Mutations in a nanobody designed against an SCP2 domain-containing protein

The starting design was a 116-residue nanobody (VHH), modelled with all three of its binding loops, CDR1 to CDR3, against an SCP2 domain-containing protein. All structures were computed, and the effect of each mutation was judged from those predictions rather than measured. Residues are numbered sequentially along each chain, not by an antibody scheme.

Target sequence: MPADDANPATMEPREFALLVKNTPTSELRRMMRGEKRTAVLDELFARMPSVFRAERARGLEAVVHWNVGDRPDGGTDVYELVISGGRCAISARPDREPGLTLTLGAVDFLQLVTGNAHALALVMRGKMRTKGDLALTAKFPSLFDIPRAGRPAAGSA

Starting design: EVKLVESGGGLVQPGGSLRLSCAASGSGSSLELMGWYRQTPGKQRDLVADILSGGDTDYGDSVKGRFTISRDNTKNTVYLQMNSLKPEDTAVYYCYGARYGEPKYWGQGTQVTVSS

This is the structural model for those sequences.
């Protein structure tokens, strides 16, 4: 399936993760610079609460800003994640002061949220920049149950 | 402090092979990420390859399929097998390593020259 036809809203999460795994970076970048970018980002962020592991977030109060790059105009889209009271909420209209800001390109974001990249590896490889709470950055992957790309539906067992 | 020492550079003909090694030593010399960047005069350092202690690898587009990175965690050493070398691979190759929350560690660099 070409990346231009990808739509996470209509694909199974593992199917989308496999598409991201198997699609060349240049095609993913083209998709995320095109008209589908906003719908893809909105859907992927909207899924975060449903995979949030509240039991891993006891006592955690955090405001996280996600700055996702690779926009055609050179800017970023900002999504606000608020963790409070064992819940998380997402907004495309940030209005709170963040304790942690994460900045990465859209392709690296796709790899991250589909389990094709690890957050700390992205930081160590210079692909994701962090500002603020370093301890929260290290804990962040454990807070979410990310669908795996490595098992196609036909080969699962 | 961690110290990185490269070896294995040199002059090779196009189509040839070289194997680079980089050993980490010093206090806390175990590094989560080890790898190689390269630099030609007047350009920024570009990723060649890196490898996490668990074996996950990343490669630059221009070397994928020709270069193989590996590591021996008991020796704190990373290796770069470079096959099918091209003149465009001529550069200074820098070993690099990282742990989360620490500045990156860099080696001194070793020259690789691919020329007839």
């Amino acid at each position: 399936m070409p990346a231009d036809d990808a739509n996470p809203a209509t694909m199974e999460p593992r199917e989308f993760a496999l598409l991201v795994k198997n699609t060349p970076t240049s095609e993913l970048r083209r998709m995320m610079r095109g008209e589908k970018r906003t719908a893809v980002l909105d859907e992927l962020f909207a899924r975060m609460p449903s995979v949030f592991r509240a039991e891993r977030a006891r006592g955690l109060e955090a405001v996280v800003h996600w700055n996702v790059g690779d926009r055609p105009d050179g800017g970023t889209d900002v999504y606000e994640l608020v963790i409070s009271g064992g819940r998380c909420a997402i907004s495309a209209r940030p209005d709170r002061e963040p304790g942690l800001t994460l900045t990465l390109g859209a392709v690296d974001f796709l790899q991250l949220v589909t389990g094709n990249a690890h957050a700390l590896a992205l930081v160590m490889r210079g692909k994701m920049r962090t500002k603020g709470d370093l301890a929260l950055t290290a804990k962040f992957p454990s807070l979410f149950d990310i669908p795996r790309a490595g098992r196609p539906a036909a080969g699962s067992a | 402090e961690v110290k990185l020492v490269e070896s294995g550079g040199g002059l090779v003909q196009p189509g040839g092979s070289l194997r680079l090694s980089c050993a980490a030593s010093g206090s806390g010399s175990s590094l989560e990420l080890m790898g190689w960047y390269r630099q030609t005069p007047g350009k920024q350092r570009d990723l060649v390859a890196d490898i996490l202690s668990g074996g996950d690898t990343d490669y630059g587009d221009s070397v994928k399929g020709r270069f193989t990175i590996s590591r021996d965690n008991t020796k704190n050493t990373v290796y770069l097998q470079m096959n099918s070398l091209k003149p465009e691979d001529t550069a200074v190759y820098y070993c690099y390593g990282a742990r989360y929350g620490e500045p990156k560690y860099w080696g001194q660099g070793t020259q690789v020259t691919v020329s007839s």

The nanobody sat over the target's helical residues M124 and R125. In CDR1, E32 lay against M124, and L33 against both. In CDR2, D50 and D56 formed salt bridges with R125, L52 rested against it, and D58 paired with target K127. In CDR3, Y96 hydrogen-bonded to the M124 backbone, while Y100 covered target L120, V123, L134, T137 and A138 and hydrogen-bonded to the L134 backbone. This was the first working design, the reference for each mutant until a better one replaced it. All mutations were in the nanobody.

T57D, in CDR2, weakened the modelled interaction and was not kept. T57 had only grazed target R125, and the mutant could not be placed on the target with confidence. So slight a contact hardly explains the loss, although putting a third acid between D56 and D58 may have crowded too much negative charge into the loop.

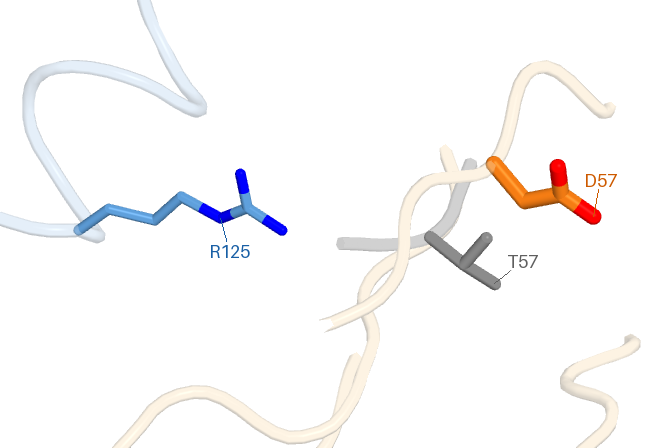
T57D beside target R125, with the old side chain in gray, the new one in orange and target residues in blue. Throughout, dashed lines are the polar contacts of just the one model drawn; the text counts only contacts that most of the models share.

The CDR1 mutation L33Q was predicted to be tolerated, with no gain, and the working design stayed as it was. Leucine had touched target M124 and R125, whereas glutamine kept only M124. The nanobody moved on the surface and its E32 reached target L120, which may have offset the lost contact.

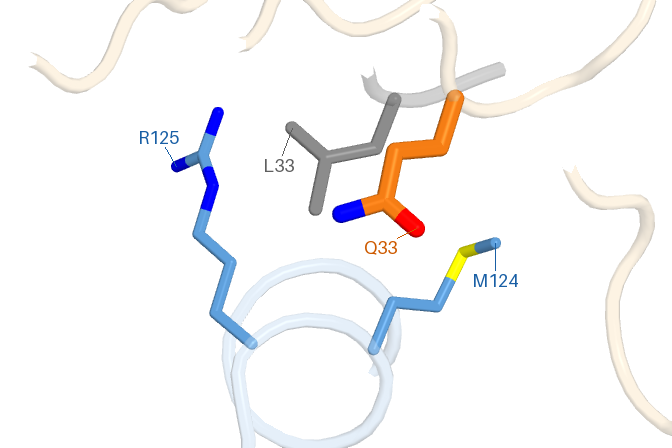
L33Q with target M124 and R125.

D50Y, in CDR2, gave a poorer predicted binder and was discarded. The aspartate had lain against target R125 and paired with its positive charge, and with tyrosine no reliable binding position emerged. A bulky neutral ring cannot form that salt bridge, which probably accounted for the loss.

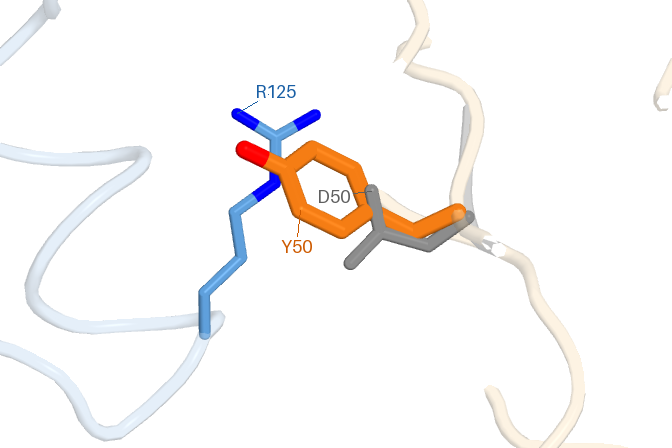
D50Y, laid onto the earlier design's pose, with target R125.

Combining L52I in CDR2 with Y100F in CDR3 left the modelled interaction about the same, and neither was adopted. Residue 52 moved from target R125 to H118. Phenylalanine, lacking the hydroxyl, lost the hydrogen bond and contact with target L134 but still covered L120, V123, T137 and A138. That hydrogen bond appeared dispensable, unless the isoleucine compensated for it.

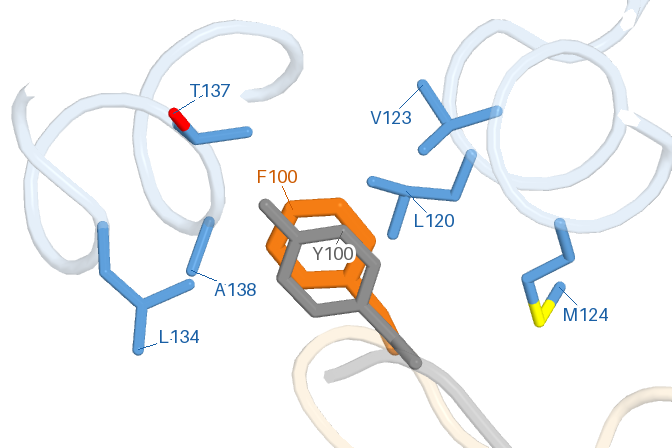
Y100F with target L120, V123, M124, L134, T137 and A138.

L52M, in CDR2, was predicted to be neutral and was not carried forward. The flexible methionine left target R125 for the nonpolar L120, A121 and M124, while the nanobody's Y100 lost touch with T137. Position 52 seemed able to take different hydrophobic shapes without benefiting from them.

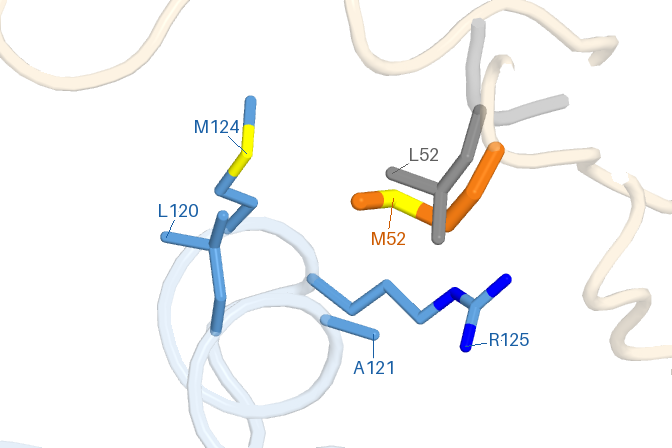
L52M with target L120, A121, M124 and R125.

The pairing of L33I in CDR1 with D50L in CDR2 was predicted to be severely damaging and was rejected. L33 had contacted target M124 and R125, and D50 had paired with R125, but the mutant had no dependable fit. Replacing an arginine's acidic partner with a hydrocarbon was a plausible cause, though the branched isoleucine may also have contributed.

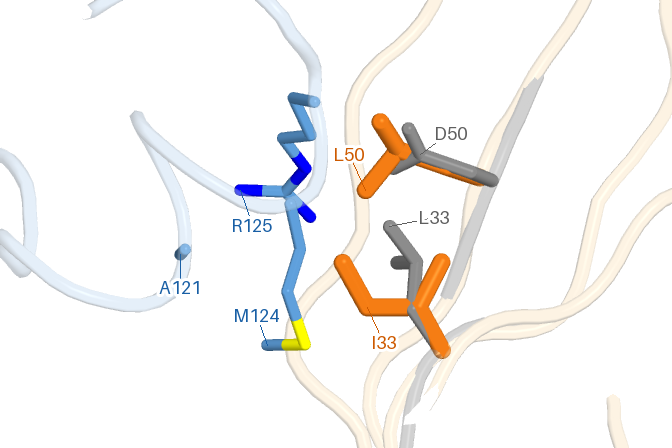
L33I and D50L, laid onto the earlier design's pose, with target A121, M124 and R125.

With D50N in CDR2 and R99Y in CDR3, the modelled interaction became much weaker, and both were dropped. The mutant's position on the target was uncertain. Asparagine retains the shape of aspartate without the charge needed for a salt bridge to target R125. R99 had only brushed target M124, but its share in the loss could not be separated.

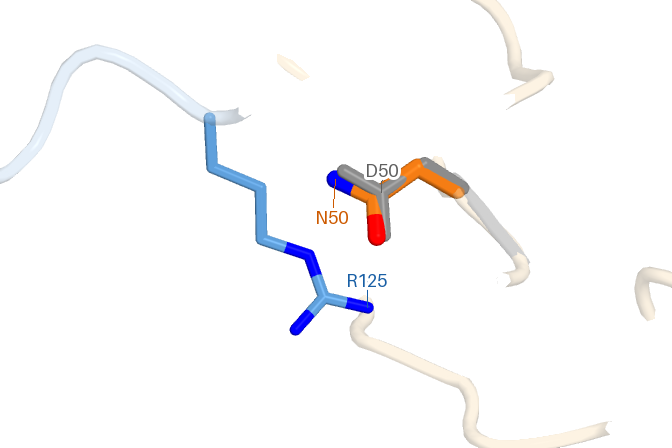
D50N, laid onto the earlier design's pose, with target R125.

D50Q on its own produced a far poorer predicted binder, so the aspartate stayed. Glutamine can form hydrogen bonds but cannot balance the charge of target R125, and again no trustworthy complex emerged. All four neutral replacements at position 50, alone or in pairs, had fared badly, suggesting that its negative charge mattered.

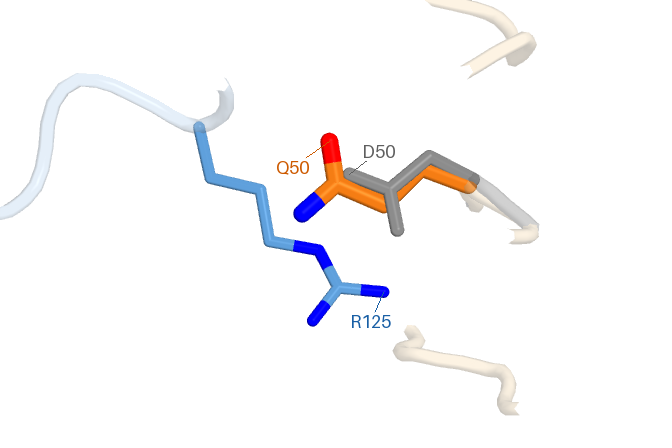
D50Q, laid onto the earlier design's pose, with target R125.

L33D, in CDR1, weakened the modelled interaction sharply and was set aside. Leucine had rested on target M124 and R125, and the mutant found no convincing position despite offering an acid near that arginine. Since glutamine had been tolerated, polarity alone was unlikely to be the problem. A short, charged side chain probably suited the nonpolar methionine poorly.

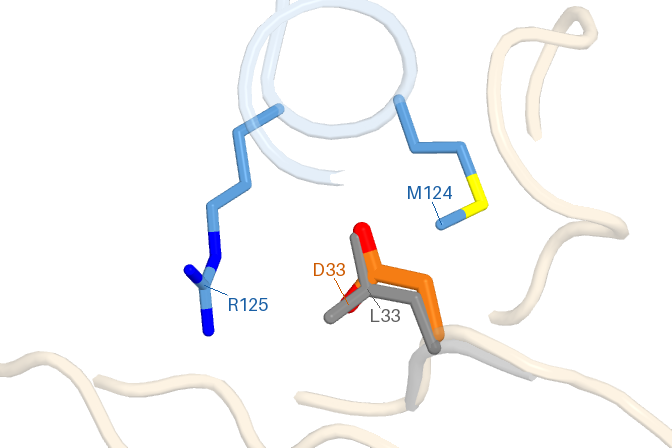
L33D, laid onto the earlier design's pose, with target M124 and R125.

In CDR3, Y96E was predicted to be damaging and was not retained. Tyrosine had hydrogen-bonded to the backbone of target M124, and the glutamate mutant could not be placed reliably. Glutamate is shorter and, when charged, cannot donate a hydrogen bond, so it may have been unable to stand in for the tyrosine.

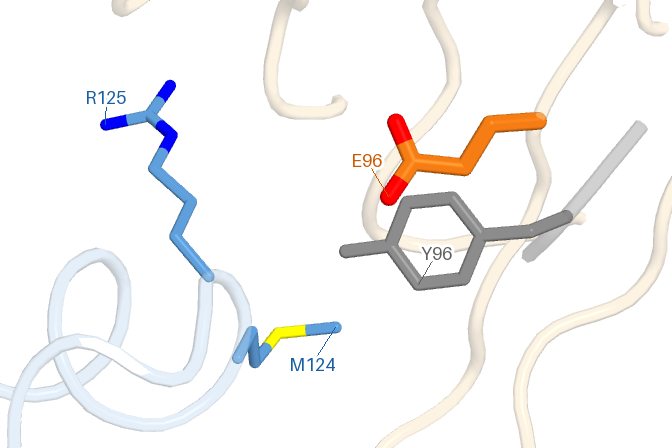
Y96E with target M124 and R125.

A98L, also in CDR3, made a poorer predicted binder, leaving the starting sequence as the working design. Alanine had been in marginal contact with target M124, and with leucine the binding arrangement was uncertain. There may have been too little room for the larger side chain, although the contacts did not establish this.

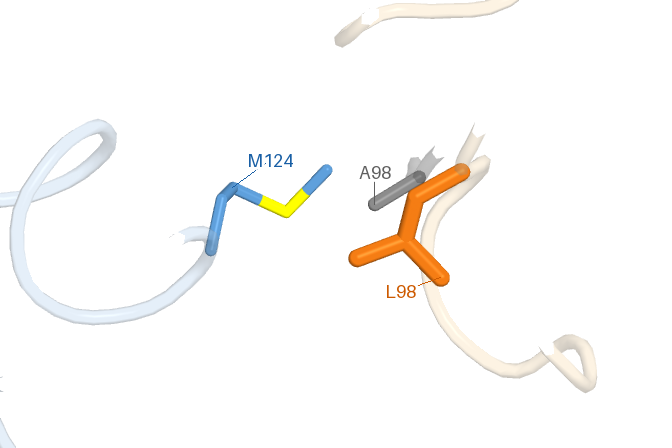
A98L with target M124.

Together, D56W in CDR2 and Y100L in CDR3 made the modelled interaction much stronger, and this mutant became the working design. Residue 56 gave up its salt bridge with target R125, and the tryptophan spread over the loop residues G115, N116, A117, H118 and R148. L100 kept target L120, V123, L134 and A138 but lost T137 and the hydrogen bond to L134. Elsewhere, the nanobody's L33 reached A121 and its framework residue L47 met R125. A broad aromatic ring suits a surface of backbone, histidine and arginine, so the tryptophan was a plausible source of the gain, but neither mutation was tested alone.

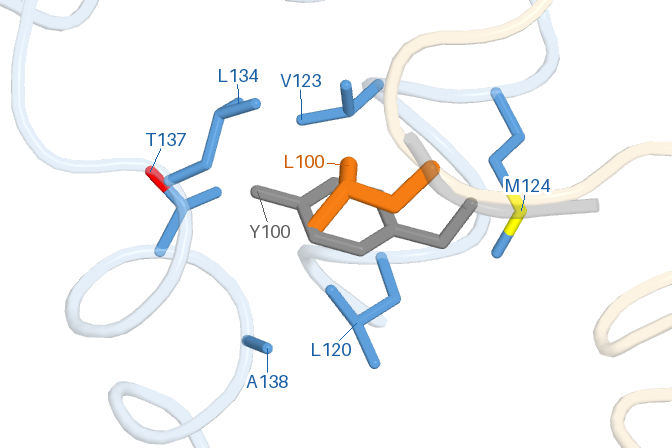
Y100L with target L120, V123, M124, L134, T137 and A138.

L52R in CDR2, combined with L100V in CDR3, was predicted to be highly damaging, and the working design was unchanged. L52 had by then been lying against target H118, and L100 against L120, V123, L134 and A138. The mutant had no credible placement. Arginine may have been repelled by target R125, or valine may have fitted the hydrophobic patch poorly, and the two effects could not be told apart.

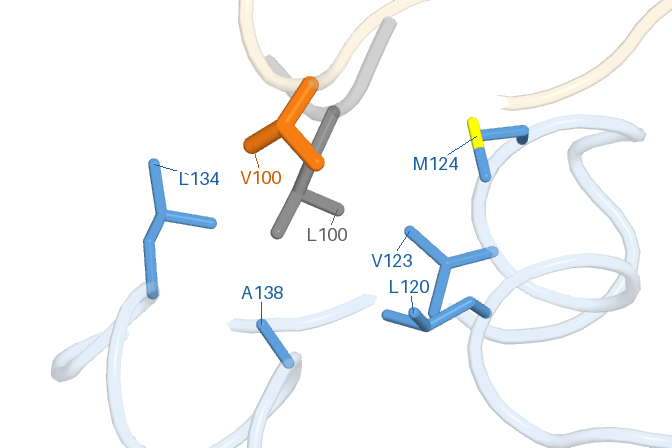
L100V, laid onto the earlier design's pose, with target L120, V123, M124, L134 and A138.

The CDR2 mutation D58T was predicted to be advantageous and entered the working design. D58, which in this background formed a salt bridge with target R125, gave way to a threonine that hydrogen-bonded to the arginine and still lay against it. Framework D61 gained a hydrogen bond to the backbone of target T25, while W56 lost target N116 and L100 lost A138. With D50 available to pair with R125, a neutral partner may have suited it better than a second acid.

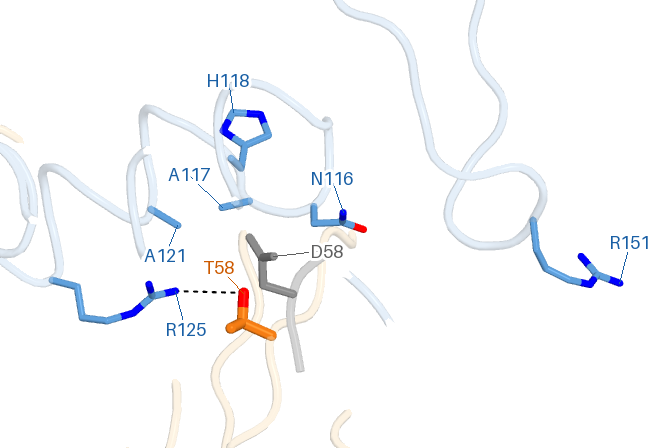
D58T with target N116, A117, H118, A121, R125 and R151.

T57D, made again in this new background, strengthened the modelled interaction and was carried forward. T57 had made no consistent contact, but the aspartate formed a salt bridge with target R148 and hydrogen-bonded to it through the backbone. The nanobody's Y96 also regained its hydrogen bond to the M124 backbone. The same mutation had weakened the starting design's predicted binding. The likely difference was that its neighbours were no longer acidic and that W56 now held this part of CDR2 beside R148.

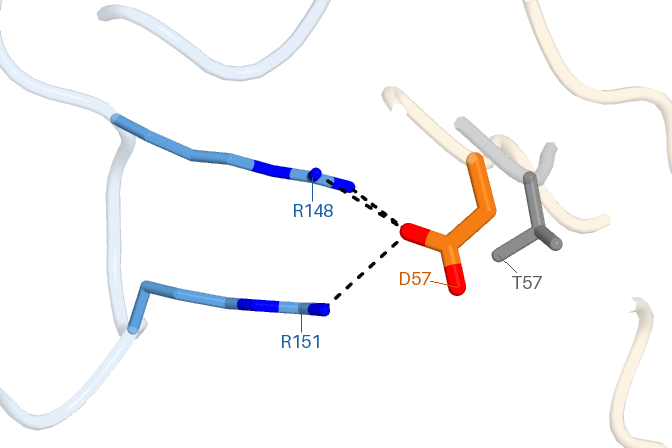
T57D with target R148 and R151.

Restoring two CDR2 aspartates with W56D and T58D gave a much poorer predicted binder, which was rejected. D58 recovered its salt bridge with target R125, but D56 kept none of the tryptophan's contacts with G115, A117, H118 and R148, and D57 lost its backbone hydrogen bond to R148. The nanobody settled differently: E32 left target M124, L33 left A121, both reached L120, and K104 met M124. The result was consistent with W56 anchoring the loop, although T58D probably shared in the loss.

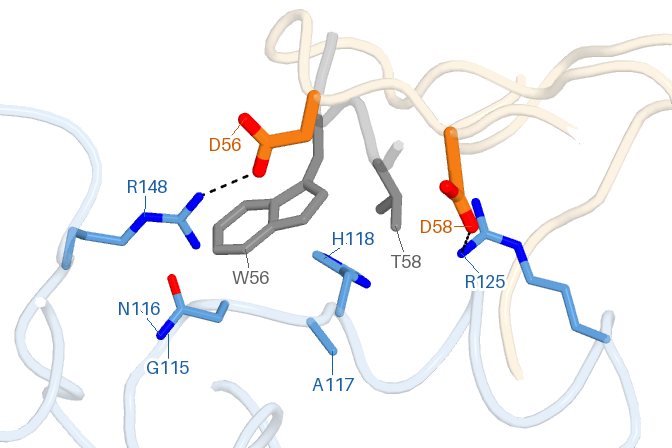
W56D and T58D with target G115, N116, A117, H118, R125 and R148.

The modelled interaction weakened with D57L, in CDR2, so the aspartate was kept. Leucine lost both the salt bridge and the backbone hydrogen bond to target R148 and made no lasting contact of its own. W56 regained target N116, evidently too little to compensate. This supported a specific role for an acid facing R148.

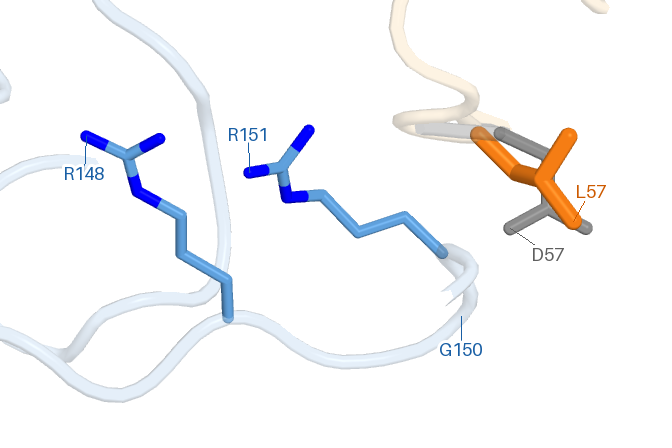
D57L with target R148, G150 and R151.

L100N, in CDR3, made little difference to predicted binding and was not adopted. The leucine's contacts had by then narrowed to target V123, and asparagine merely skimmed M124. The nanobody's E32 gained target L120, while Y96 lost its hydrogen bond to M124. That a small polar residue served about as well suggested that position 100 contributed little in this background.

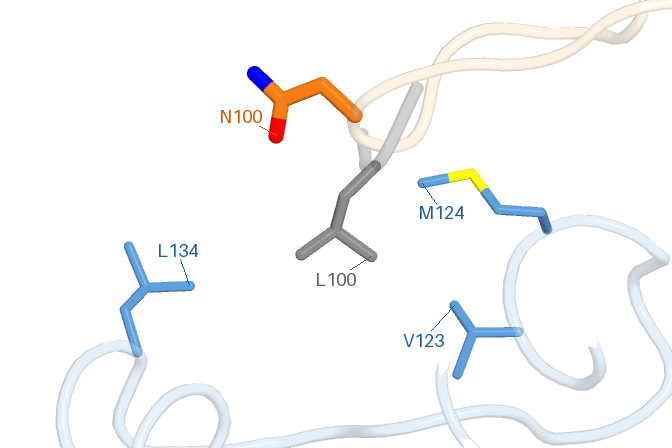
L100N with target V123, M124 and L134.

The best design overall carried D56W, T57D, D58T and Y100L. It was a far better predicted binder than the starting design, and its interface was modelled with confidence.

Final design: EVKLVESGGGLVQPGGSLRLSCAASGSGSSLELMGWYRQTPGKQRDLVADILSGGWDTYGDSVKGRFTISRDNTKNTVYLQMNSLKPEDTAVYYCYGARLGEPKYWGQGTQVTVSS

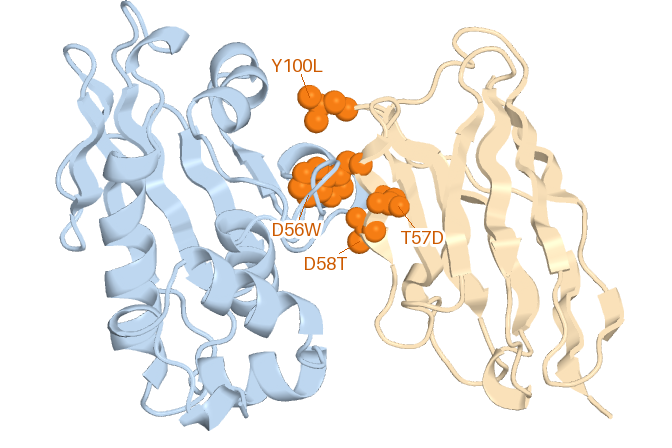
The whole final complex, with the target in pale blue, the nanobody in pale orange and the side chains that differ from the start as orange spheres.

The predictions favored a binder that gripped both the target's helical M124 and R125 and the loop surface formed by G115, A117, H118 and R148. Target R125 was best met by an aspartate at nanobody position 50 and a neutral hydrogen-bonding threonine at 58, with L47 and K104 alongside. Around target M124, the preferred residues were an uncharged leucine or glutamine at 33, tyrosine at 96 and a small alanine at 98. The loop surface suited a large aromatic residue at 56 and, once 56 and 58 were no longer acidic, an aspartate at 57 to pair with R148. Framework D61 and K64 added hydrogen bonds to target T25 and K21, but were never varied. Position 52 accepted several hydrophobic residues and position 100 was fairly permissive, though arginine and valine at those sites fared badly together. The models argued against removing the charge at 50, placing an acid at 33 or 96, enlarging 98 to leucine, or running three acids through positions 56 to 58.